The target is a STAS/SEC14 domain-containing protein from Cellvibrio.

Target sequence: MDYQLVITPQDGYLHVQVEGIGNYENAVAMWKQVIEACNTHGIYNILGEQYLTRTLSTSEAFDYPRLFKEVGITHKYRIAWVDNNPRTRDITEFIRDVLTSRFIGKGKLFKNVDDAKAWLLKK

Starting nanobody, numbered sequentially rather than by an antibody scheme: QLQLQESGPGLVKPSETLSLTCTVSGGSVSDSKALWSWIRQPPGKGLEWIGHIRHRGSTFYNPSLENRVTISVDTSKNQFSLKLSSVTAADTAVYYCARANQIGPGAYILQYRGQGTLVTVSS

A model of the two together, with the target as the first chain:
Amino acid sequence: MDYQLVITPQDGYLHVQVEGIGNYENAVAMWKQVIEACNTHGIYNILGEQYLTRTLSTSEAFDYPRLFKEVGITHKYRIAWVDNNPRTRDITEFIRDVLTSRFIGKGKLFKNVDDAKAWLLKK
Amino acid sequence: QLQLQESGPGLVKPSETLSLTCTVSGGSVSDSKALWSWIRQPPGKGLEWIGHIRHRGSTFYNPSLENRVTISVDTSKNQFSLKLSSVTAADTAVYYCARANQIGPGAYILQYRGQGTLVTVSS
């Protein structure tokens, strides 16, 4: 197994940890599992921590808007994301920029979990 | 019913090694579907993942801590442990051991967490 997802329900948010190899297929699988957990727990605030050793190619990252539409991520979901590997941050920032330019999703990148959680639970 | 109990000193001097043990009852650390995890929460701060270990000894650590962290498993005692070296006041936190259960290929949900133990780093 080259990819792993750990979901931890918390008070008011789901903590999502992903590690291993990032690619389009793994991203689809991850977001489907996260959405299912959101619906099961009635929680739509997502705090994600990324620990990938390798991430999506630029072309896969450019396709992220299609990925979000396919799995059903809407503005219902509030997403705070932390990429804990400096070597993958460029692609993670590109994904944020592509999604923002297309007005897809309600999300923000953070450098640390404390800031991510504060923003996520402000509302 | 699976239970996790943290044990170890509640007070550690700066520059020394923090050492905690998690005793597992009602289940086995040899379960190939489990990730045996350490997490912590500094006072007034968010949850921080430290790392995990599988039953065969494979580990993955938070990159910000990996130079100082060792997680090990002892199947004969049904325990897993954390060592965090060279501690400072910043390592003061409530430390939790936890088990994440597999819910699909590469997907886990954290269902069991110990009560937590406060470790204070102080002269």

Nothing here is measured in a lab: every structure is computed, and every effect is judged from the modelled interface.

Round 1 tries Leu110→Phe in the binder's CDR3 loop. Leu110 rests against target Thr8 and shares a backbone hydrogen bond with target Ile7. Does the substitution weaken predicted binding?

Prediction: Yes, it is weaker. The model cannot place the variant with confidence, perhaps because a rigid ring fits this spot less well than leucine. The starting design remains the baseline, the best so far.

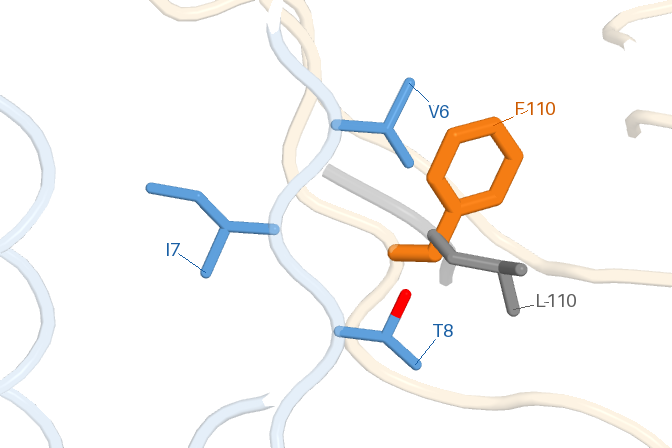
Leu110→Phe beside target Val6, Ile7 and Thr8, with the old side chain gray, the new one orange and target residues blue. In every panel, a dashed line is a polar contact in that particular model; the text counts only contacts that most of the models share.

Round 2 tests Leu35→Asn + Leu110→Tyr. The binder's Leu35, in CDR1, touches target Gln4, while Leu110 meets target Ile7 and Thr8. Claim: this variant is a better predicted binder than the baseline. Agree or disagree?

Prediction: Disagree; it binds far worse. No reliable arrangement of the complex emerges, and either substitution could be responsible.

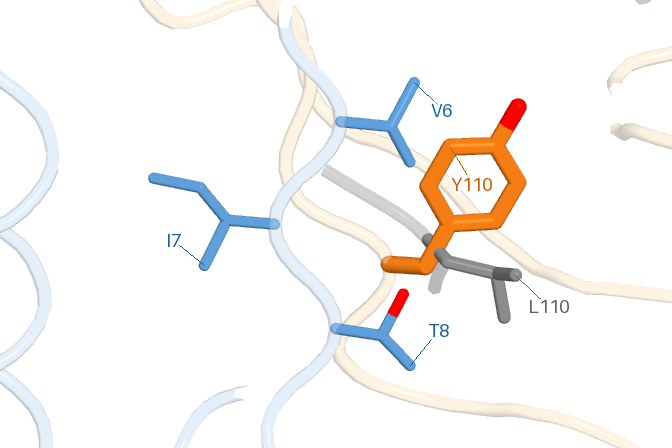
Leu110→Tyr near target Val6, Ile7 and Thr8.

Round 3 makes Pro105→Leu + Gly106→Ala in CDR3. Pro105 touches target Met1, and Gly106 hydrogen-bonds to target Leu5, backbone to backbone. After these substitutions, how well is the nanobody expected to bind?

Prediction: Probably better than before, and both enter the baseline. Leu105 still touches Met1. Ala106 keeps the backbone bond and adds packing against target Met1 and Tyr3, so its methyl group may fill space that glycine leaves empty. Elsewhere, binder Trp49 picks up target Glu19 and binder Phe60 picks up target Gln4. This round cannot divide the credit between the substitutions.

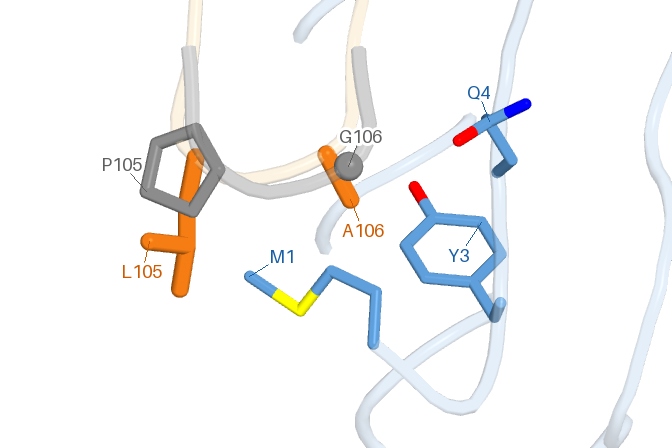
Pro105→Leu + Gly106→Ala with target Met1, Tyr3 and Gln4.

Round 4 tries Leu110→Tyr alone, replacing the binder leucine that lies along target Ile7 and Thr8. Should we expect a gain-of-binding variant?

Prediction: No, it loses a great deal of binding. Tyr110 keeps leucine's contacts, and both it and binder Tyr108 gain packing on target Val6. However, binder Leu35 and Phe60 lose target Gln4, and binder Ala107 loses target Gln33. Making room for the ring seems to disturb the fit elsewhere.

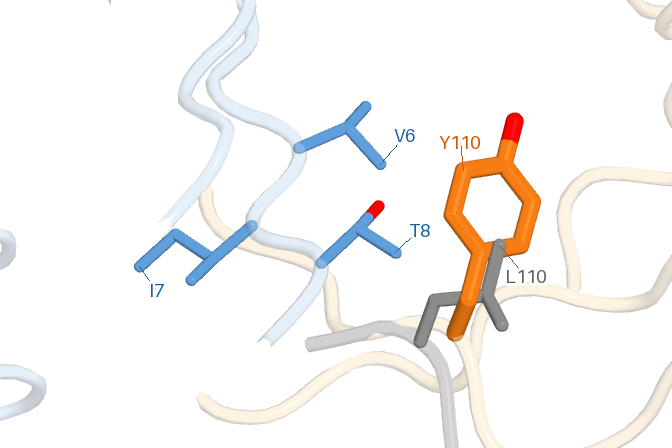
Leu110→Tyr alongside target Val6, Ile7 and Thr8.

Round 5 is Arg54→Leu + Leu105→Pro. The binder's Arg54, in CDR2, only grazes target Gln4, while Leu105 leans on target Met1. True or false: this pair would boost predicted affinity.

Prediction: True, affinity goes up, and the pair joins Ala106 in the baseline. Leu54 has no lasting contact with the target, the restored Pro105 just brushes Met1, and binder Leu35 loses its packing on Gln4. These contacts do not explain the gain, but the design evidently does not depend on leucine at 105.

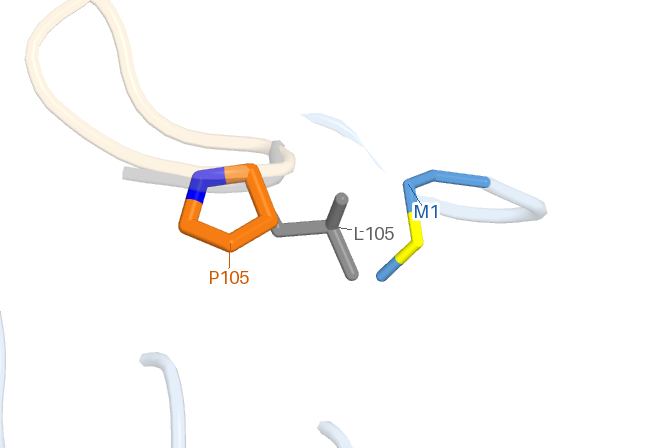
Leu105→Pro next to target Met1.

Round 6 tests His52→Tyr + Tyr108→Leu. His52, in CDR2, touches target Val6 and hydrogen-bonds to target Glu19. Tyr108, in CDR3, pairs its backbone with target Leu5 and Ile7. If we make both substitutions, do we lose predicted affinity?

Prediction: Yes, affinity falls sharply, and the binder's placement becomes uncertain. Tyrosine may crowd position 52, or leucine may support the backbone pairing less well; the two effects cannot be separated.

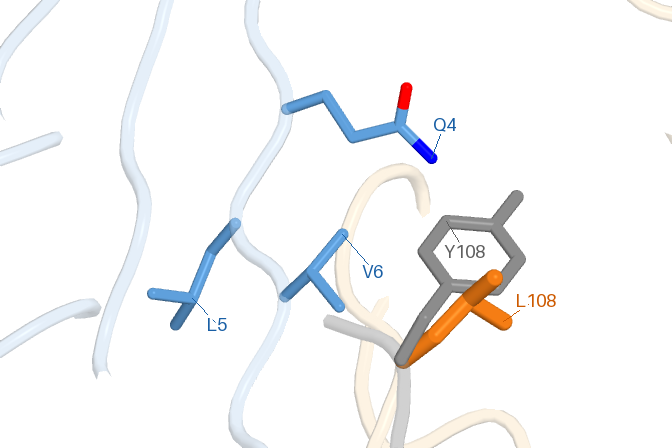
Tyr108→Leu with target Gln4, Leu5 and Val6.

Round 7 makes Tyr108→Trp + Ile109→Val in CDR3. Tyr108 bonds to the backbone of target Leu5 and Ile7, and Ile109 sits against target Pro9. Does this make the nanobody a weaker binder in the model?

Prediction: Yes, much weaker, with no dependable bound structure. Both substitutions look conservative, but a larger ring or a shorter branch could upset closely paired strands.

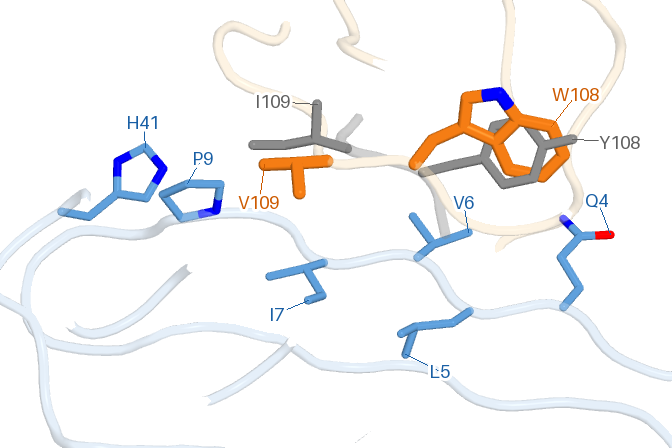
Tyr108→Trp + Ile109→Val with target Gln4 through Ile7, Pro9 and His41.

Round 8 combines Leu35→Phe + Leu110→Tyr. The binder's Leu35 now only skims target Gln4 and Val6, while Leu110 holds to target Ile7 and Thr8. Claim: the variant beats the baseline in predicted binding. Agree or disagree?

Prediction: Disagree; it binds far worse. The model offers no trustworthy contacts. Tyr110 is costly by itself in round 4, so we learn little about Phe35.

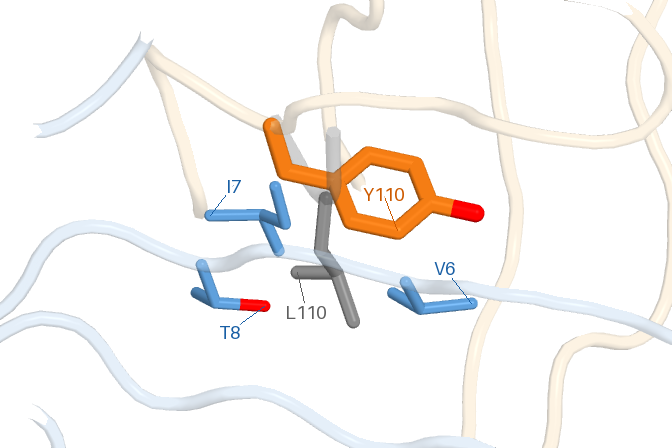
Leu110→Tyr by target Val6, Ile7 and Thr8.

Round 9 tries Leu35→Trp + Ala106→Gln. The binder's Leu35 lightly touches target Gln4 and Val6, and Ala106 nestles against target Met1 and Tyr3 while bonding to Leu5. How well is the resulting nanobody expected to bind?

Prediction: Probably far less well than before. Its position on the target is unresolved. Both side chains grow, so crowding at either site is plausible.

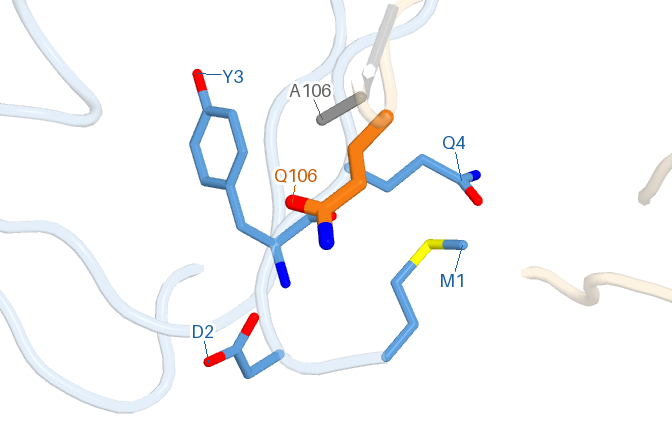
Ala106→Gln with target Met1, Asp2, Tyr3 and Gln4.

Round 10 applies Leu110→Phe to the current baseline, where the leucine still contacts target Ile7 and Thr8. Should this count as a predicted gain of binding?

Prediction: No, it loses binding heavily, again without a convincing complex. The substitutions adopted since round 1 apparently do nothing to accommodate a ring here.

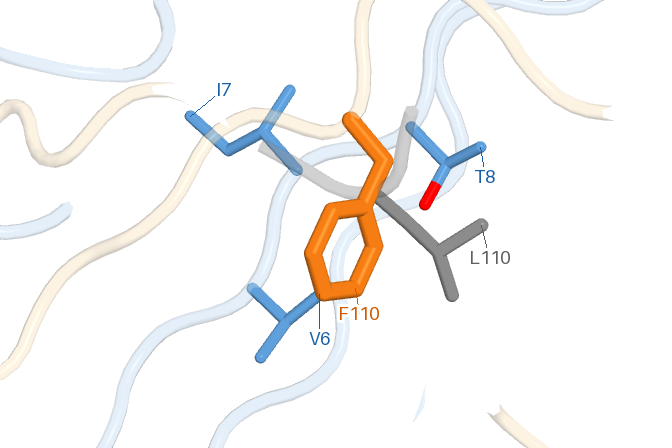
Leu110→Phe near target Val6, Ile7 and Thr8.

Round 11 is Val29→Ile + Ile109→Lys. Val29, in CDR1, makes no consistent target contact, whereas Ile109 touches target Pro9. True or false: these substitutions would raise modelled affinity.

Prediction: False; affinity drops steeply, and the model cannot settle on a placement. Putting a charged lysine against nonpolar Pro9 is the likelier cause, although Ile29 could also alter its own loop.

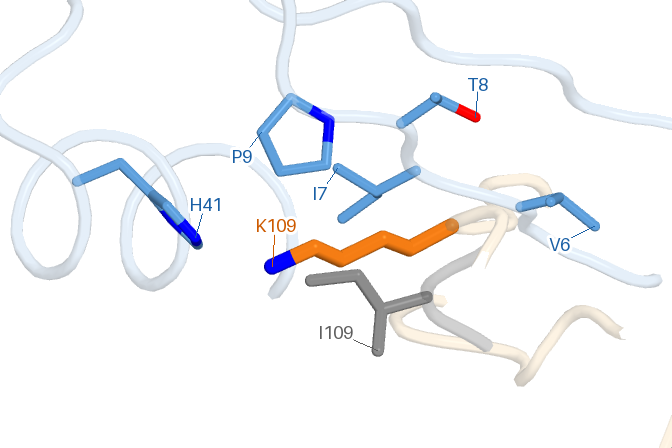
Ile109→Lys, with the variant laid onto the earlier design's pose, near target Ile7, Pro9 and His41.

Round 12 tests Phe60→Gln + Ile109→Tyr. Phe60, in CDR2, lies against target Gln4 and Glu19, and Ile109 against target Pro9. If we replace both, do we lose predicted affinity?

Prediction: Yes, affinity falls. Tyr109 reaches target Ile7, Pro9, Ala37 and His41, and binder Leu110 gains target Val6. But the binder shifts, Gln60 has no stable contact, and framework Trp49 loses target Gln17, Glu19 and Tyr51. Extra packing around CDR3 seems not to repay the loss of that aromatic patch.

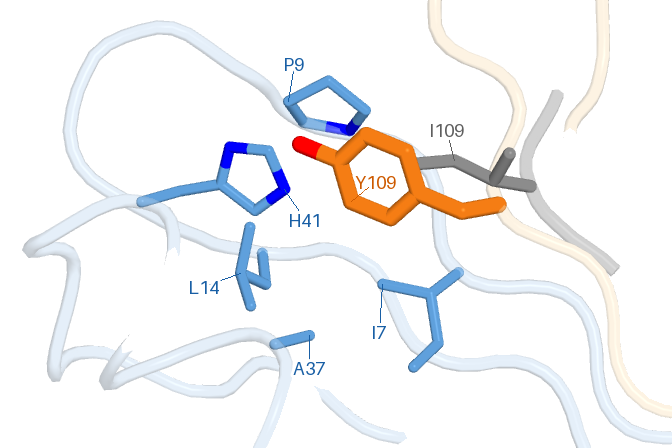
Ile109→Tyr among target Ile7, Pro9, Leu14, Ala37 and His41.

Round 13 makes Ile109→Met alone, changing the binder side chain that rests on target Pro9. Does it weaken predicted binding?

Prediction: Yes, by a large margin. Met109 keeps Pro9 and adds target Ile7 and His41, yet binder Phe60 loses target Gln4 and binder Ala106 loses target Met1. Isoleucine branches close to the backbone and suits an extended strand, so its particular shape may matter more than added reach.

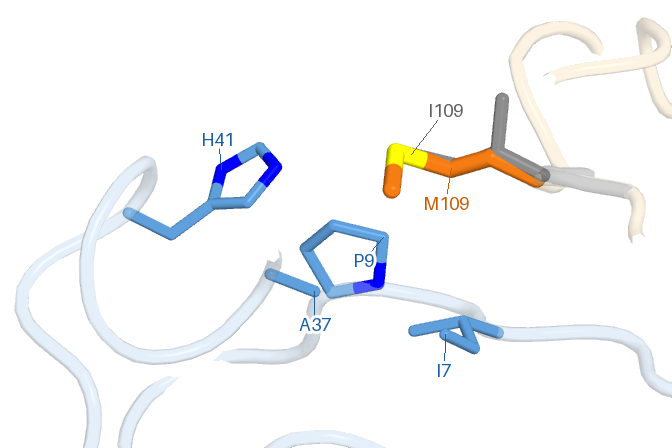
Ile109→Met with target Ile7, Pro9, Ala37 and His41.

Round 14 tries His52→Asn in CDR2, where histidine touches target Val6 and hydrogen-bonds to target Glu19. Claim: this variant is a better predicted binder than the baseline. Agree or disagree?

Prediction: Agree, it binds far better and becomes the baseline. Asn52 hydrogen-bonds to both target Gln4 and Glu19. The binder's Leu35, Phe60 and Pro63 also gain packing on target Gln4, Asp2 and Thr53, respectively. A compact amide can donate and accept hydrogen bonds, which probably suits these polar partners while letting neighboring residues settle closer.

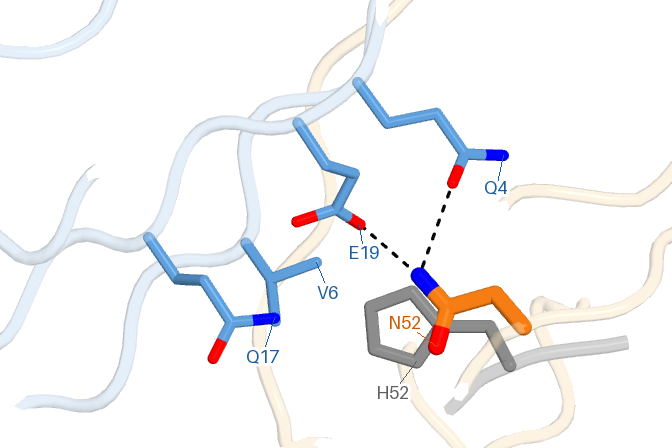
His52→Asn with target Gln4, Val6, Gln17 and Glu19.

Round 15 combines Leu54→Phe + Ile103→Val. Leu54 makes only glancing contact with target Gln4, as does CDR3's Ile103 with target Ile7 and Gln33. After both substitutions, how well is the nanobody expected to bind?

Prediction: Probably much less well than before. Phe54 packs against Gln4, but Val103 has no steady partner and binder Ile109 loses target Pro9. Ile103 may help brace CDR3, or the new ring may nudge the binder; neither is tested alone.

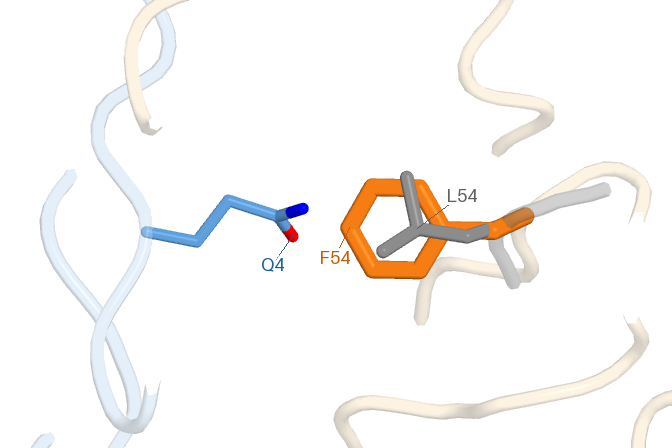
Leu54→Phe beside target Gln4.

Round 16 tests Leu35→Ser + Ala106→Asn. The binder's Leu35 touches target Gln4, while Ala106 touches target Met1 and Tyr3 and bonds to Leu5. Should this be considered a predicted gain-of-binding variant?

Prediction: No, binding is about level, so the baseline stays. Ser35 hydrogen-bonds to Gln4 and binder Tyr108 packs against it, while binder Asn52 loses its bond there. Asn106 gives up Met1, keeps the other contacts and adds a hydrogen bond to Tyr3's backbone. The gains and losses appear to cancel.

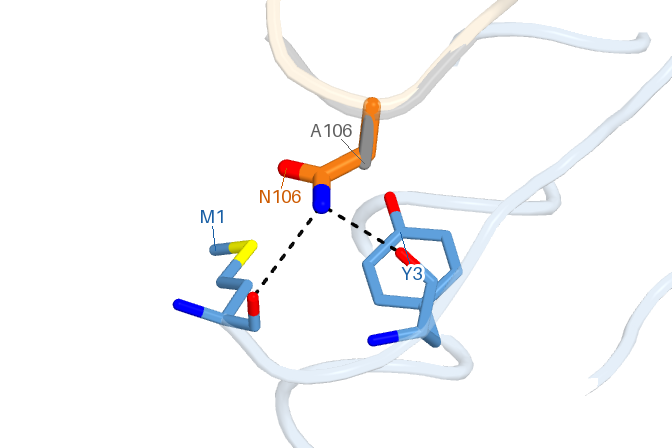
Ala106→Asn with target Met1 and Tyr3.

The best design is the one from round 14. It differs from the start by His52→Asn + Arg54→Leu + Gly106→Ala and is predicted to bind far better, with a confidently modelled interface.

Final sequence: QLQLQESGPGLVKPSETLSLTCTVSGGSVSDSKALWSWIRQPPGKGLEWIGNILHRGSTFYNPSLENRVTISVDTSKNQFSLKLSSVTAADTAVYYCARANQIGPAAYILQYRGQGTLVTVSS

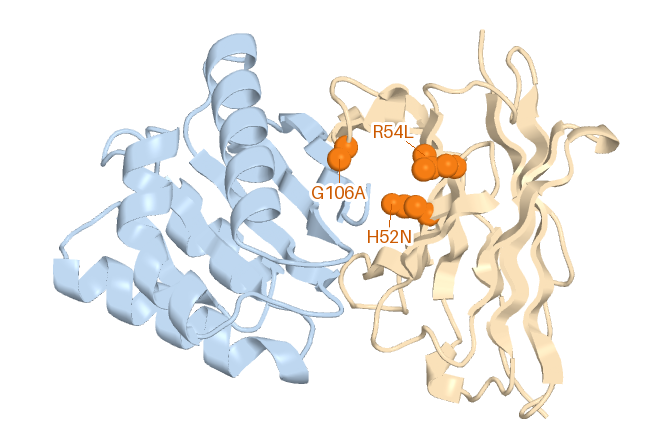
The whole final complex, with the target pale blue, the binder pale orange and side chains that differ from the start as orange spheres.

What does this target want from a binder? The predictions favor a CDR3 that runs alongside the target's first strand, with the backbones of binder residues 106, 108 and 110 bonding to target Leu5 and Ile7. They favor a small side chain at 106 against target Met1 and Tyr3, isoleucine at 109 against target Pro9, and leucine at 110 against target Thr8. The best design also retains Tyr108, along with Ala107 against target Leu5 and Gln33.

Beside that strand, the model prefers a compact polar residue at binder position 52, where asparagine bridges target Gln4 and Glu19. Around it, the binder's aromatic Trp49 and Phe60, together with Asn62 and Pro63, cover a target patch that includes Glu19 and Tyr51.

The predictions argue against aromatic rings at binder position 110 and methionine at 109. Other replacements at 108 and 109, and rings at 35, 52 and 54, also fare poorly, though they appear only in pairs. Above all, the results discourage adding contacts at one position at the expense of the rest of the interface.